# Mutating an antibody Fv against a Pseudonocardia monooxygenase

Target, an antibiotic biosynthesis monooxygenase from Pseudonocardia: MTVIVITTLHGVTADGLREANRTQDATMQRIVEDARSKGCRHHVFAEAEDGSVVVFDEWTSREDFESFFGGQREIPDVMRAAGASATPTAASYTIIETTDSY

Starting Fv: VH: EVQLVESGGGVVQPGRSLRLSCAASGFTFSSYAMHWVRQAPGKGPEWVAVIFSNGSDKHSADSVKGRFTISRDNSFNTLYLQMNSLGPEDTAVYYCARLPWVPIPGYNPKSYYFWGQGTLVTVSS VL: QSVLTQPPSVSGAPGQRVTISCTGSSSNILELNLVHWYQQLPGRAPKLLIFDTKPADSGVPDRFSGSKSGTSASLAITGLQTEDEAYYYCQSSEFYQYSFVFGGGTKVTVL

Predicted complex (target, then binder):
């Protein structure tokens, strides 16, 4: 079942993430290419009104996200470079197929 | 169903080597980081090593660094622990495991977190 | 270096509440990490009981609960039952350091 996964990056700010992107670009590209090959269909960072940063992902299944994230060695390094202060937390939502989906 | 079956334990003399194996089934082994955890008699568990899905990224506890080598063969769904220069402090039950590495709420942790039944390694003269 | 300290034993009569502490050696270390709890019956491998502060699955009895704050985490067992007699271990997952630390364990004895 296709899922949306929202991951909260505790301690990360938008500026911290932009800085990590500048310094870790090659690593971030390797991570996203690996994710795409393993079932990630969409990936974006976003900032909430309170300044917290999240990752919005679409994955082919909850299991595909879980195995990718748990097997990927470089993700913690990028998050640390972005200023992460605590273990990230994630929530997953099973997509409800409706005729108005796009 | 997930199964992790350890083998290769036994009694060995100090200074000798031993290789443990763990046969995995019921999941896509090549997609998961895998761990060895040991538990000495009457003591709590001790994490030993992790190997990531690519088979080349790995970390070991300081207590075994330089002596123990974790490896995997993704084509045979098998995890290994090569243990060299064994001492009495290495006597323990050794478990093959998938450990809680990733903070993924809203899933069934039992699909992620499995321990085998263990294999006993005894180092004595 | 992270070290998790647990009392070696706690005891209670059936129906009582017991708590097991898990204390980290570094300031705020447990607040920043996931802290899990395992139950281990004699001759068995440890079984995941509490994932961070929540039951690991719907099969975990309601009498088990976890909490954490700063350098400390706690497992509470309310309405203690004879089958709760076991060893209990806390475990911290150090996401950014690629390390896993277990407490020394606490034996729960039902009187």
């Amino acid at each position: 079942m296709t899922v949306i996964v929202i991951t909260t990056l505790h301690g990360v700010t938008a500026d911290g993430l932009r800085e990590a992107n500048r310094t870790q670009d090659a690593t971030m590209q390797r991570i996203v290419e690996d994710a795409r090959s393993k079932g990630c269909r969409h990936h974006v960072f976003a900032e909430a009104e309170d300044g917290s940063v999240v990752v919005f992902d679409e994955w082919t299944s909850r299991e595909d996200f879980e195995s990718f994230f748990g097997g990927q060695r470089e993700i913690p390094d990028v998050m640390r470079a972005a200023g992460a202060s605590a273990t990230p937390t994630a929530a997953s939502y099973t997509i409800i197929e409706t005729t108005d989906s796009y | 169903e997930v199964q992790l079956v350890e083998s290769g334990g036994g009694v060995v003399q100090p200074g000798r080597s031993l290789r443990l194996s763990c046969a995995a089934s019921g999941f896509t082994f090549s997609s998961y980081a895998m761990h060895w955890v040991r538990q000495a008699p009457g003591k709590g568990p001790e994490w030993v090593a992790v190997i990531f899905s690519n088979g080349s990224d790995k970390h070991s506890a300081d207590s075994v660094k330089g002596r123990f080598t974790i490896s995997r063969d993704n084509s045979f769904n098998t995890l290994y622990l090569q243990m060299n220069s064994l001492g009495p402090e290495d006597t323990a039950v050794y478990y093959c495991a998938r450990l809680p590495w990733v903070p993924i709420p809203g899933y069934n942790p039992k699909s992620y977190y499995f321990w085998g039944q263990g294999t006993l390694v005894t180092v004595s003269s | 270096q992270s070290v998790l300290t647990q009392p070696p034993s706690v005891s209670g009569a059936p129906g009582q509440r017991v708590t097991i502490s898990c204390t980290g050696s570094s300031s705020n270390i447990l607040e920043l990490n996931l802290v899990h709890w395992y139950q281990q019956l004699p001759g068995r491998a440890p079984k995941l009981l509490i994932f961070d502060t929540k039951p690991a699955d719907s099969g975990v009895p309601d009498r088990f609960s976890g909490s954490k704050s700063g350098t400390s985490a706690s497992l509470a067992i309310t309405g203690l039952q004879t089958e709760d007699e076991a060893y209990y271990y806390c475990q911290s997952s150090e996401f950014y350091q690629y390390s896993f630390v277990f407490g020394g364990g606490t034996k729960v004895t039902v009187l």

The site comprised helical surfaces around Glu66 and Pro76, the loop bearing Arg73, and a loop and strand running from Ala84 to Ser92. Antibody residues are marked HC (heavy chain) or LC (light chain) and numbered sequentially along each chain; unmarked residues belong to the target. All structures and binding outcomes were computed, and none was measured. Each step was compared with the working design, the best found up to that point.

## Step 1: Isoleucine in place of LC Leu32, phenylalanine in place of LC Gln97

LC Leu32 lay against Ala86 and hydrogen-bonded through its backbone to Thr87, while LC Gln97 grazed Arg80. The double variant was predicted to bind less avidly than the starting design, which was kept. It had no reliable pose, and neither mutation could be blamed individually.

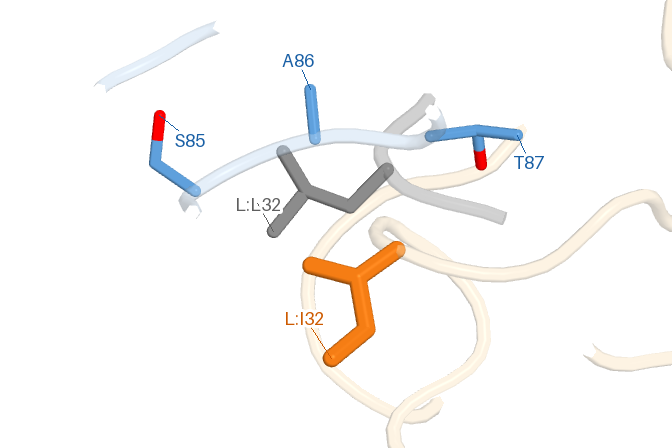
Isoleucine in place of LC Leu32 near Ala86 and Thr87, with the old side chain gray, the new one orange and the target blue. Only one of the repeated predictions is pictured each time, with dashes for its possible hydrogen bonds; only those that persist from model to model count as bonds in the text.

## Step 2: Histidine in place of LC Tyr98

In CDR-L3, LC Tyr98 contacted Arg73 and Pro76 and hydrogen-bonded to Asp77 and the Arg73 backbone. Histidine pushed predicted binding upward and entered the working design. It packed against Arg73 and hydrogen-bonded to it. The smaller polar ring may have fitted more easily, although the contacts alone did not explain the gain.

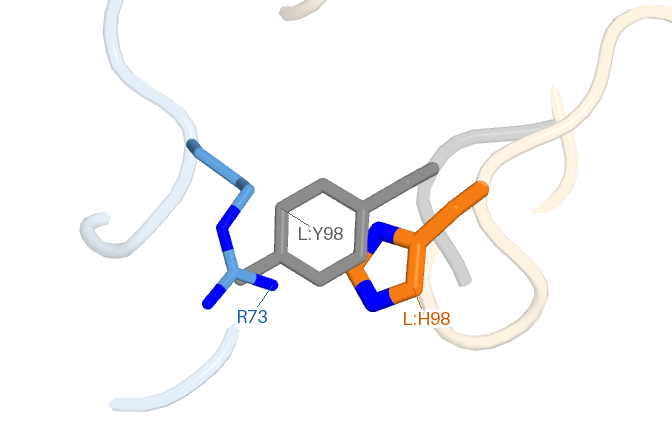
Histidine in place of LC Tyr98 beside Arg73.

## Step 3: Glutamate in place of LC His98

Arg73 was the sole partner of LC His98. With glutamate, the complex was expected to form less readily, so histidine stayed. Glutamate made a salt bridge to Arg73, which perhaps could not repay the lost ring packing and the cost of desolvating a charge.

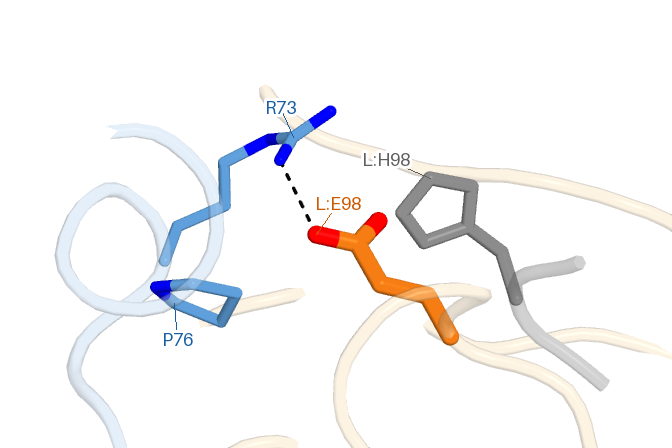
Glutamate in place of LC His98 near Arg73 and Pro76.

## Step 4: Phenylalanine in place of HC Tyr112

HC Tyr112, in CDR-H3, rested against Glu66. The prediction for phenylalanine was much worse binding, and it was dropped. No dependable pose emerged. Only a hydroxyl had been removed, suggesting that this group mattered, though it made no steady hydrogen bond to the target in the working design.

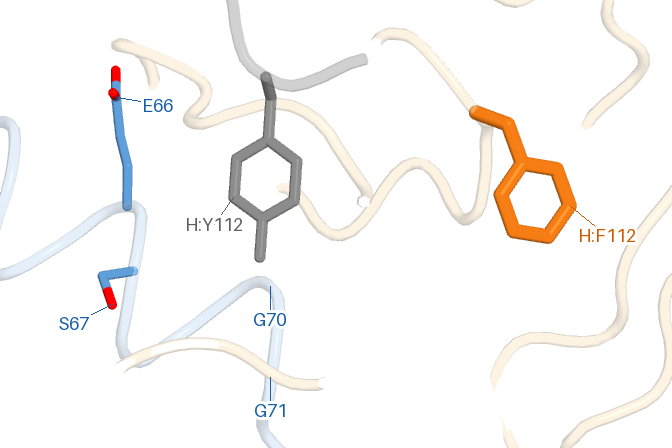
Phenylalanine in place of HC Tyr112, overlaid on the earlier pose near Glu66 and Gly70.

## Step 5: Aspartate in place of HC Pro100, phenylalanine in place of HC Trp101

HC Pro100 had no consistent target contact, and HC Trp101 only brushed Gly70. The variant was predicted to bind far less avidly and was discarded. Its placement was uncertain. The pair may have disturbed the shape of CDR-H3, but their effects could not be separated.

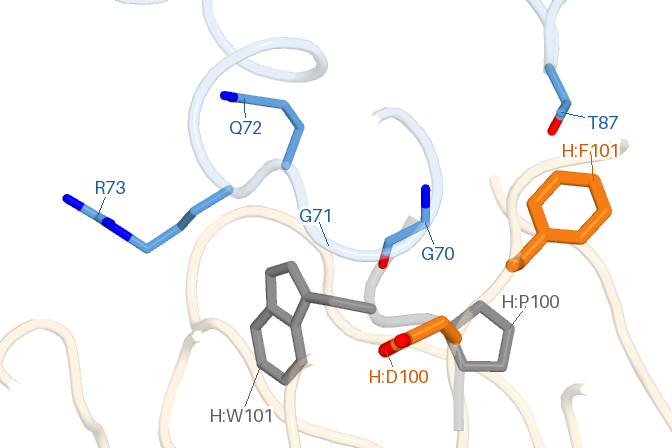
Aspartate in place of HC Pro100 and phenylalanine in place of HC Trp101, overlaid on the earlier pose near Gly70 and Gly71.

## Step 6: Tyrosine in place of HC Phe52

HC Phe52, in CDR-H2, lay against Gly71 and Arg73. Tyrosine drove predicted binding sharply downward and was not retained. The variant could not be placed with confidence; possibly the added hydroxyl had no room against this part of the target.

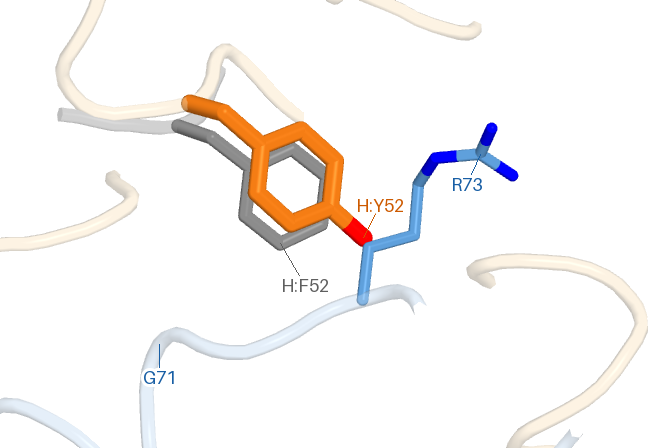
Tyrosine in place of HC Phe52, overlaid on the earlier pose near Gly71 and Arg73.

## Step 7: Tyrosine in place of HC Gly106

HC Gly106, in CDR-H3, made no lasting contact. With tyrosine, the complex was expected to form more readily, and the mutation was carried forward. The ring packed against Phe65, Glu66, Ala90 and Ser92, and the residue hydrogen-bonded to Glu66. It probably filled unused space between helix and strand. Nearby CDR-H3 residues gained contacts, while LC His98 lost its hold on Arg73.

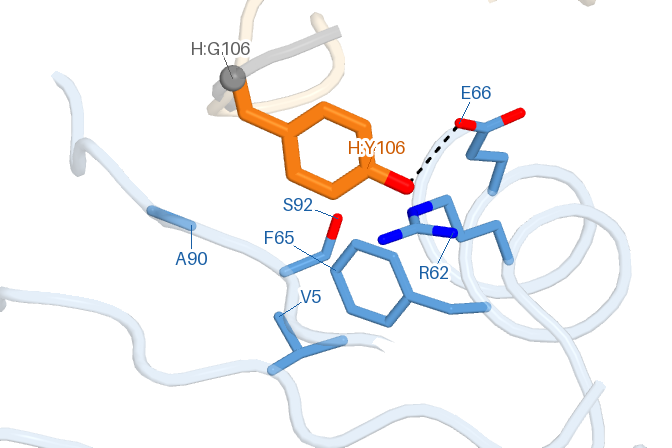
Tyrosine in place of HC Gly106 among Phe65, Glu66, Ala90 and Ser92.

## Step 8: Leucine in place of LC Glu31

LC Glu31, in CDR-L1, scarcely reached Ala86. The forecast for leucine was much weaker binding, so glutamate remained. There was no trustworthy pose, and so faint an original contact did not account for the loss.

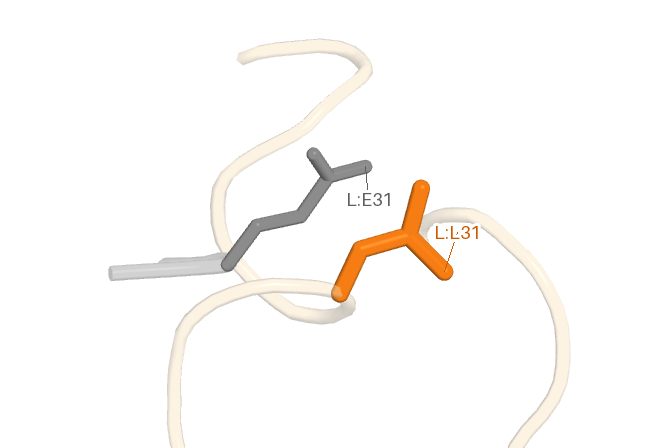
Leucine in place of LC Glu31, with no target residue close enough to be drawn.

## Step 9: Leucine in place of HC Val102, glutamate in place of LC Asn33

HC Val102 touched Phe69, Gly70 and Pro76 and shared a backbone hydrogen bond with Gly70; LC Asn33 skimmed Thr87. The variant was predicted to bind more avidly and became the working design. Leucine kept the backbone bond, Phe69 and Pro76, and reached Gln72 and Ile75. Glutamate hydrogen-bonded to Thr87. Deeper hydrophobic packing, the new polar contact or both could have outweighed a few contacts lost elsewhere in CDR-H3.

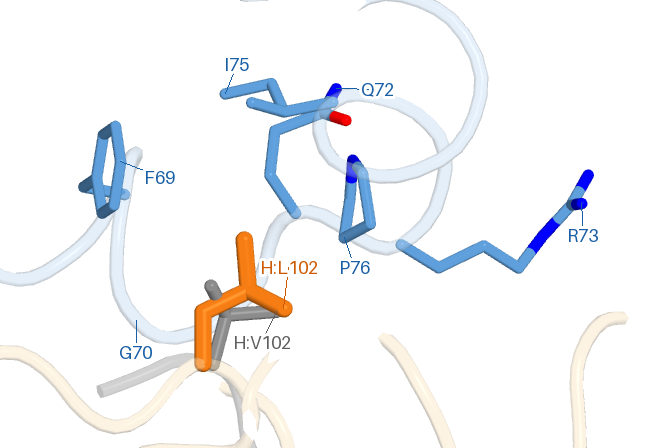
Leucine in place of HC Val102 among Phe69, Gln72, Ile75 and Pro76.

## Step 10: Asparagine in place of LC Tyr96

LC Tyr96 spanned Pro76, Met79, Arg80, Ala84 and Ala86, with hydrogen bonds from its own backbone to Arg80 and from its side chain to the Ala86 backbone. Asparagine lowered predicted binding and was set aside. It kept only a glancing contact with Arg80, presumably being too short and polar to cover this largely nonpolar patch.

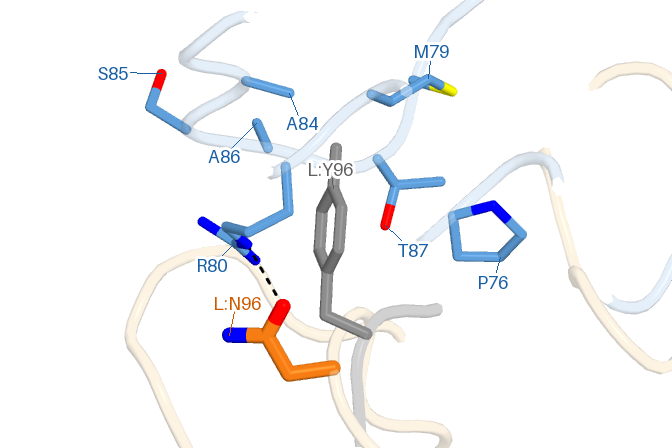
Asparagine in place of LC Tyr96 near Pro76, Met79, Arg80 and Ala86.

## Step 11: Asparagine in place of HC Tyr106

HC Tyr106 by now contacted Arg62, Phe65, Glu66 and Ala90 through Ser92, hydrogen-bonding to Ser92 and, by its backbone, to Arg62. With asparagine, the complex was expected to form far less readily, so tyrosine stayed. Asparagine reached only Ala91 and the Ser92 backbone. The pose shifted, and HC Trp101 and HC Leu102 lost their backbone bonds to Gly70, suggesting that the ring had helped seat the loop.

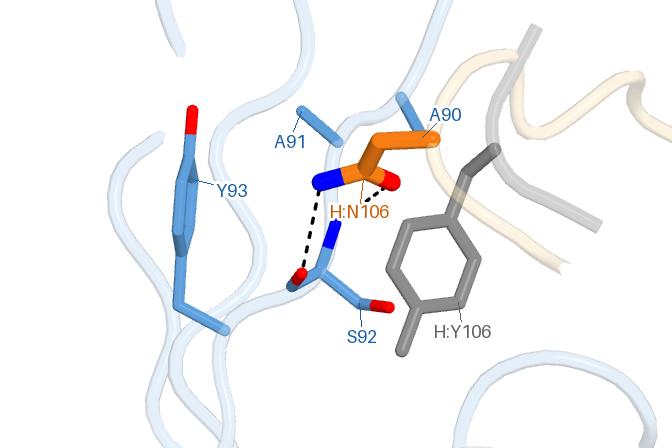
Asparagine in place of HC Tyr106 near Ala90, Ala91 and Ser92.

## Step 12: Tyrosine in place of HC Leu102

HC Leu102 sat among Phe69, Gln72, Ile75 and Pro76. The prediction for tyrosine was much poorer binding, and leucine was kept. Tyrosine preserved the Gly70 bond and added one to the Arg73 backbone, but lost Phe69 and Ile75. The ring was probably too bulky for the hydrophobic recess.

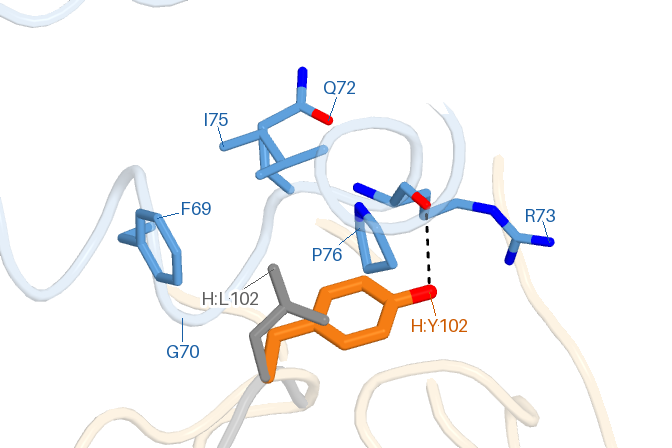
Tyrosine in place of HC Leu102 near Phe69, Arg73, Ile75 and Pro76.

## Step 13: Arginine in place of HC Tyr112

HC Tyr112 still leaned on Glu66. The arginine variant was predicted to bind far less avidly and was rejected. Despite its complementary charge, arginine found no stable partner on the target. The pose moved, and the salt bridge between HC Asp57 and Arg73 disappeared. Together with step 4, this implied a need for both ring and hydroxyl.

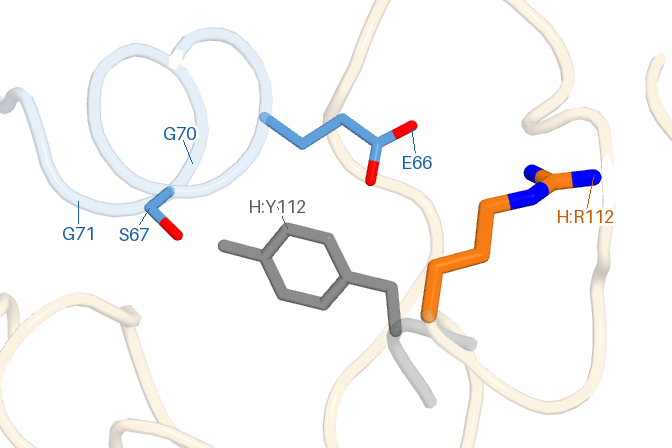
Arginine in place of HC Tyr112 near Glu66, Ser67 and Gly70.

## Step 14: Glycine in place of HC Tyr106

This reversion removed the side chain that bridged Phe65 and Ser92. It sent predicted binding steeply downward and was not adopted. Glycine made no steady contact, and a new contact between HC Ile104 and Phe65 apparently could not substitute for the ring.

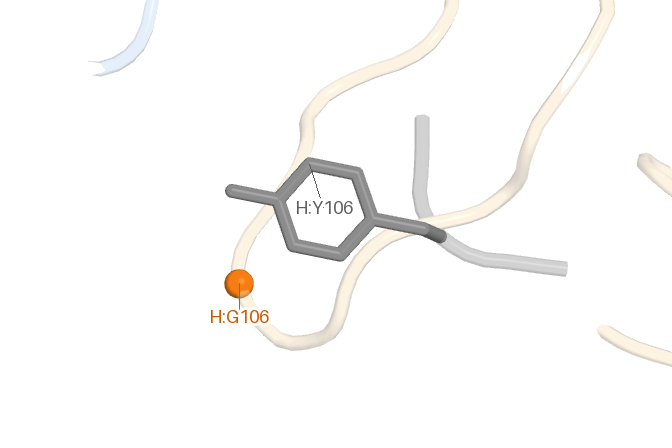
Glycine in place of HC Tyr106, with no target residue close enough to be drawn.

## Step 15: Isoleucine in place of HC Leu102, phenylalanine in place of LC Tyr96

HC Leu102 occupied the recess by Ile75, and LC Tyr96 covered the patch from Pro76 to Ala86. With both mutations, the complex was expected to form less readily, and neither was kept. Isoleucine no longer reached Gln72 or Ile75. Phenylalanine retained the packing but lacked the hydrogen bond to Ala86. Either loss could have been responsible.

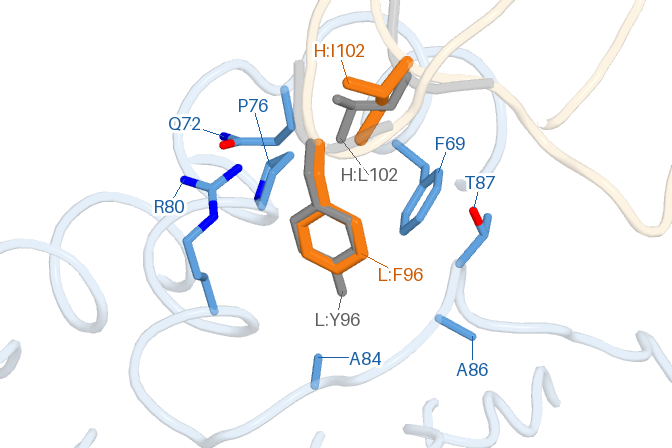
Isoleucine in place of HC Leu102 and phenylalanine in place of LC Tyr96 near Phe69, Pro76, Arg80 and Ala86.

## Step 16: Asparagine in place of HC Tyr106, phenylalanine in place of LC Tyr96

These tyrosines lay against Phe65 and Ser92, and against Met79 and Ala86, respectively. The forecast was much weaker binding, so the working design stood. Asparagine held only the Ser92 backbone, phenylalanine lost Met79 and both hydrogen bonds, and the pose shifted. Asparagine alone had caused a large predicted loss in step 11 and probably sufficed here.

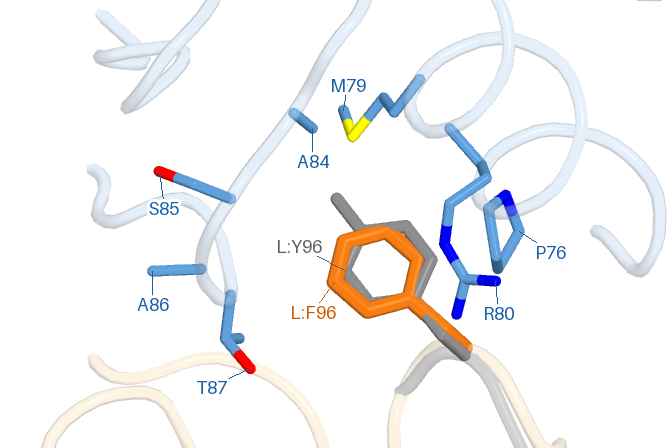
Phenylalanine in place of LC Tyr96 near Pro76, Arg80 and Ala86.

## The final design

The best design came from step 9 and carried LC His98, HC Tyr106, HC Leu102 and LC Glu33. It was predicted to bind far better than the starting Fv, with moderate confidence in the modelled interface.

Final Fv: VH: EVQLVESGGGVVQPGRSLRLSCAASGFTFSSYAMHWVRQAPGKGPEWVAVIFSNGSDKHSADSVKGRFTISRDNSFNTLYLQMNSLGPEDTAVYYCARLPWLPIPYYNPKSYYFWGQGTLVTVSS VL: QSVLTQPPSVSGAPGQRVTISCTGSSSNILELELVHWYQQLPGRAPKLLIFDTKPADSGVPDRFSGSKSGTSASLAITGLQTEDEAYYYCQSSEFYQHSFVFGGGTKVTVL

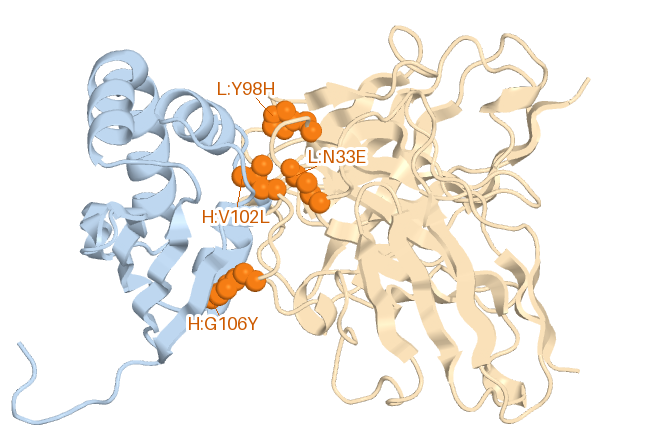
The final complex, with the target pale blue, the Fv pale orange and the side chains that differ from the start as orange spheres.

## What the predictions favored

The predictions favored well-fitted packing supported by hydrogen bonds. The clearest preference was for HC Tyr106, whose ring bridged the Phe65 helix and the Ser92 strand. HC Leu102 supplied an aliphatic side chain long enough to reach Ile75, although its benefit was never separated from that of LC Glu33 at Thr87. LC Tyr96 and the unmutated LC Phe95 covered the surface around Pro76 and Met79 with aromatic rings. HC Tyr112 beside Glu66, HC Phe52 beside Gly71 and LC Glu31 were best left alone, and histidine was preferred at LC 98.

The predictions disfavored small side chains at HC 106 and LC 96, a bulky ring at HC 102, and the removal of a hydroxyl at HC 112 or its addition at HC 52. They also disfavored trading a ring for a complementary charge, whether next to Arg73 or Glu66.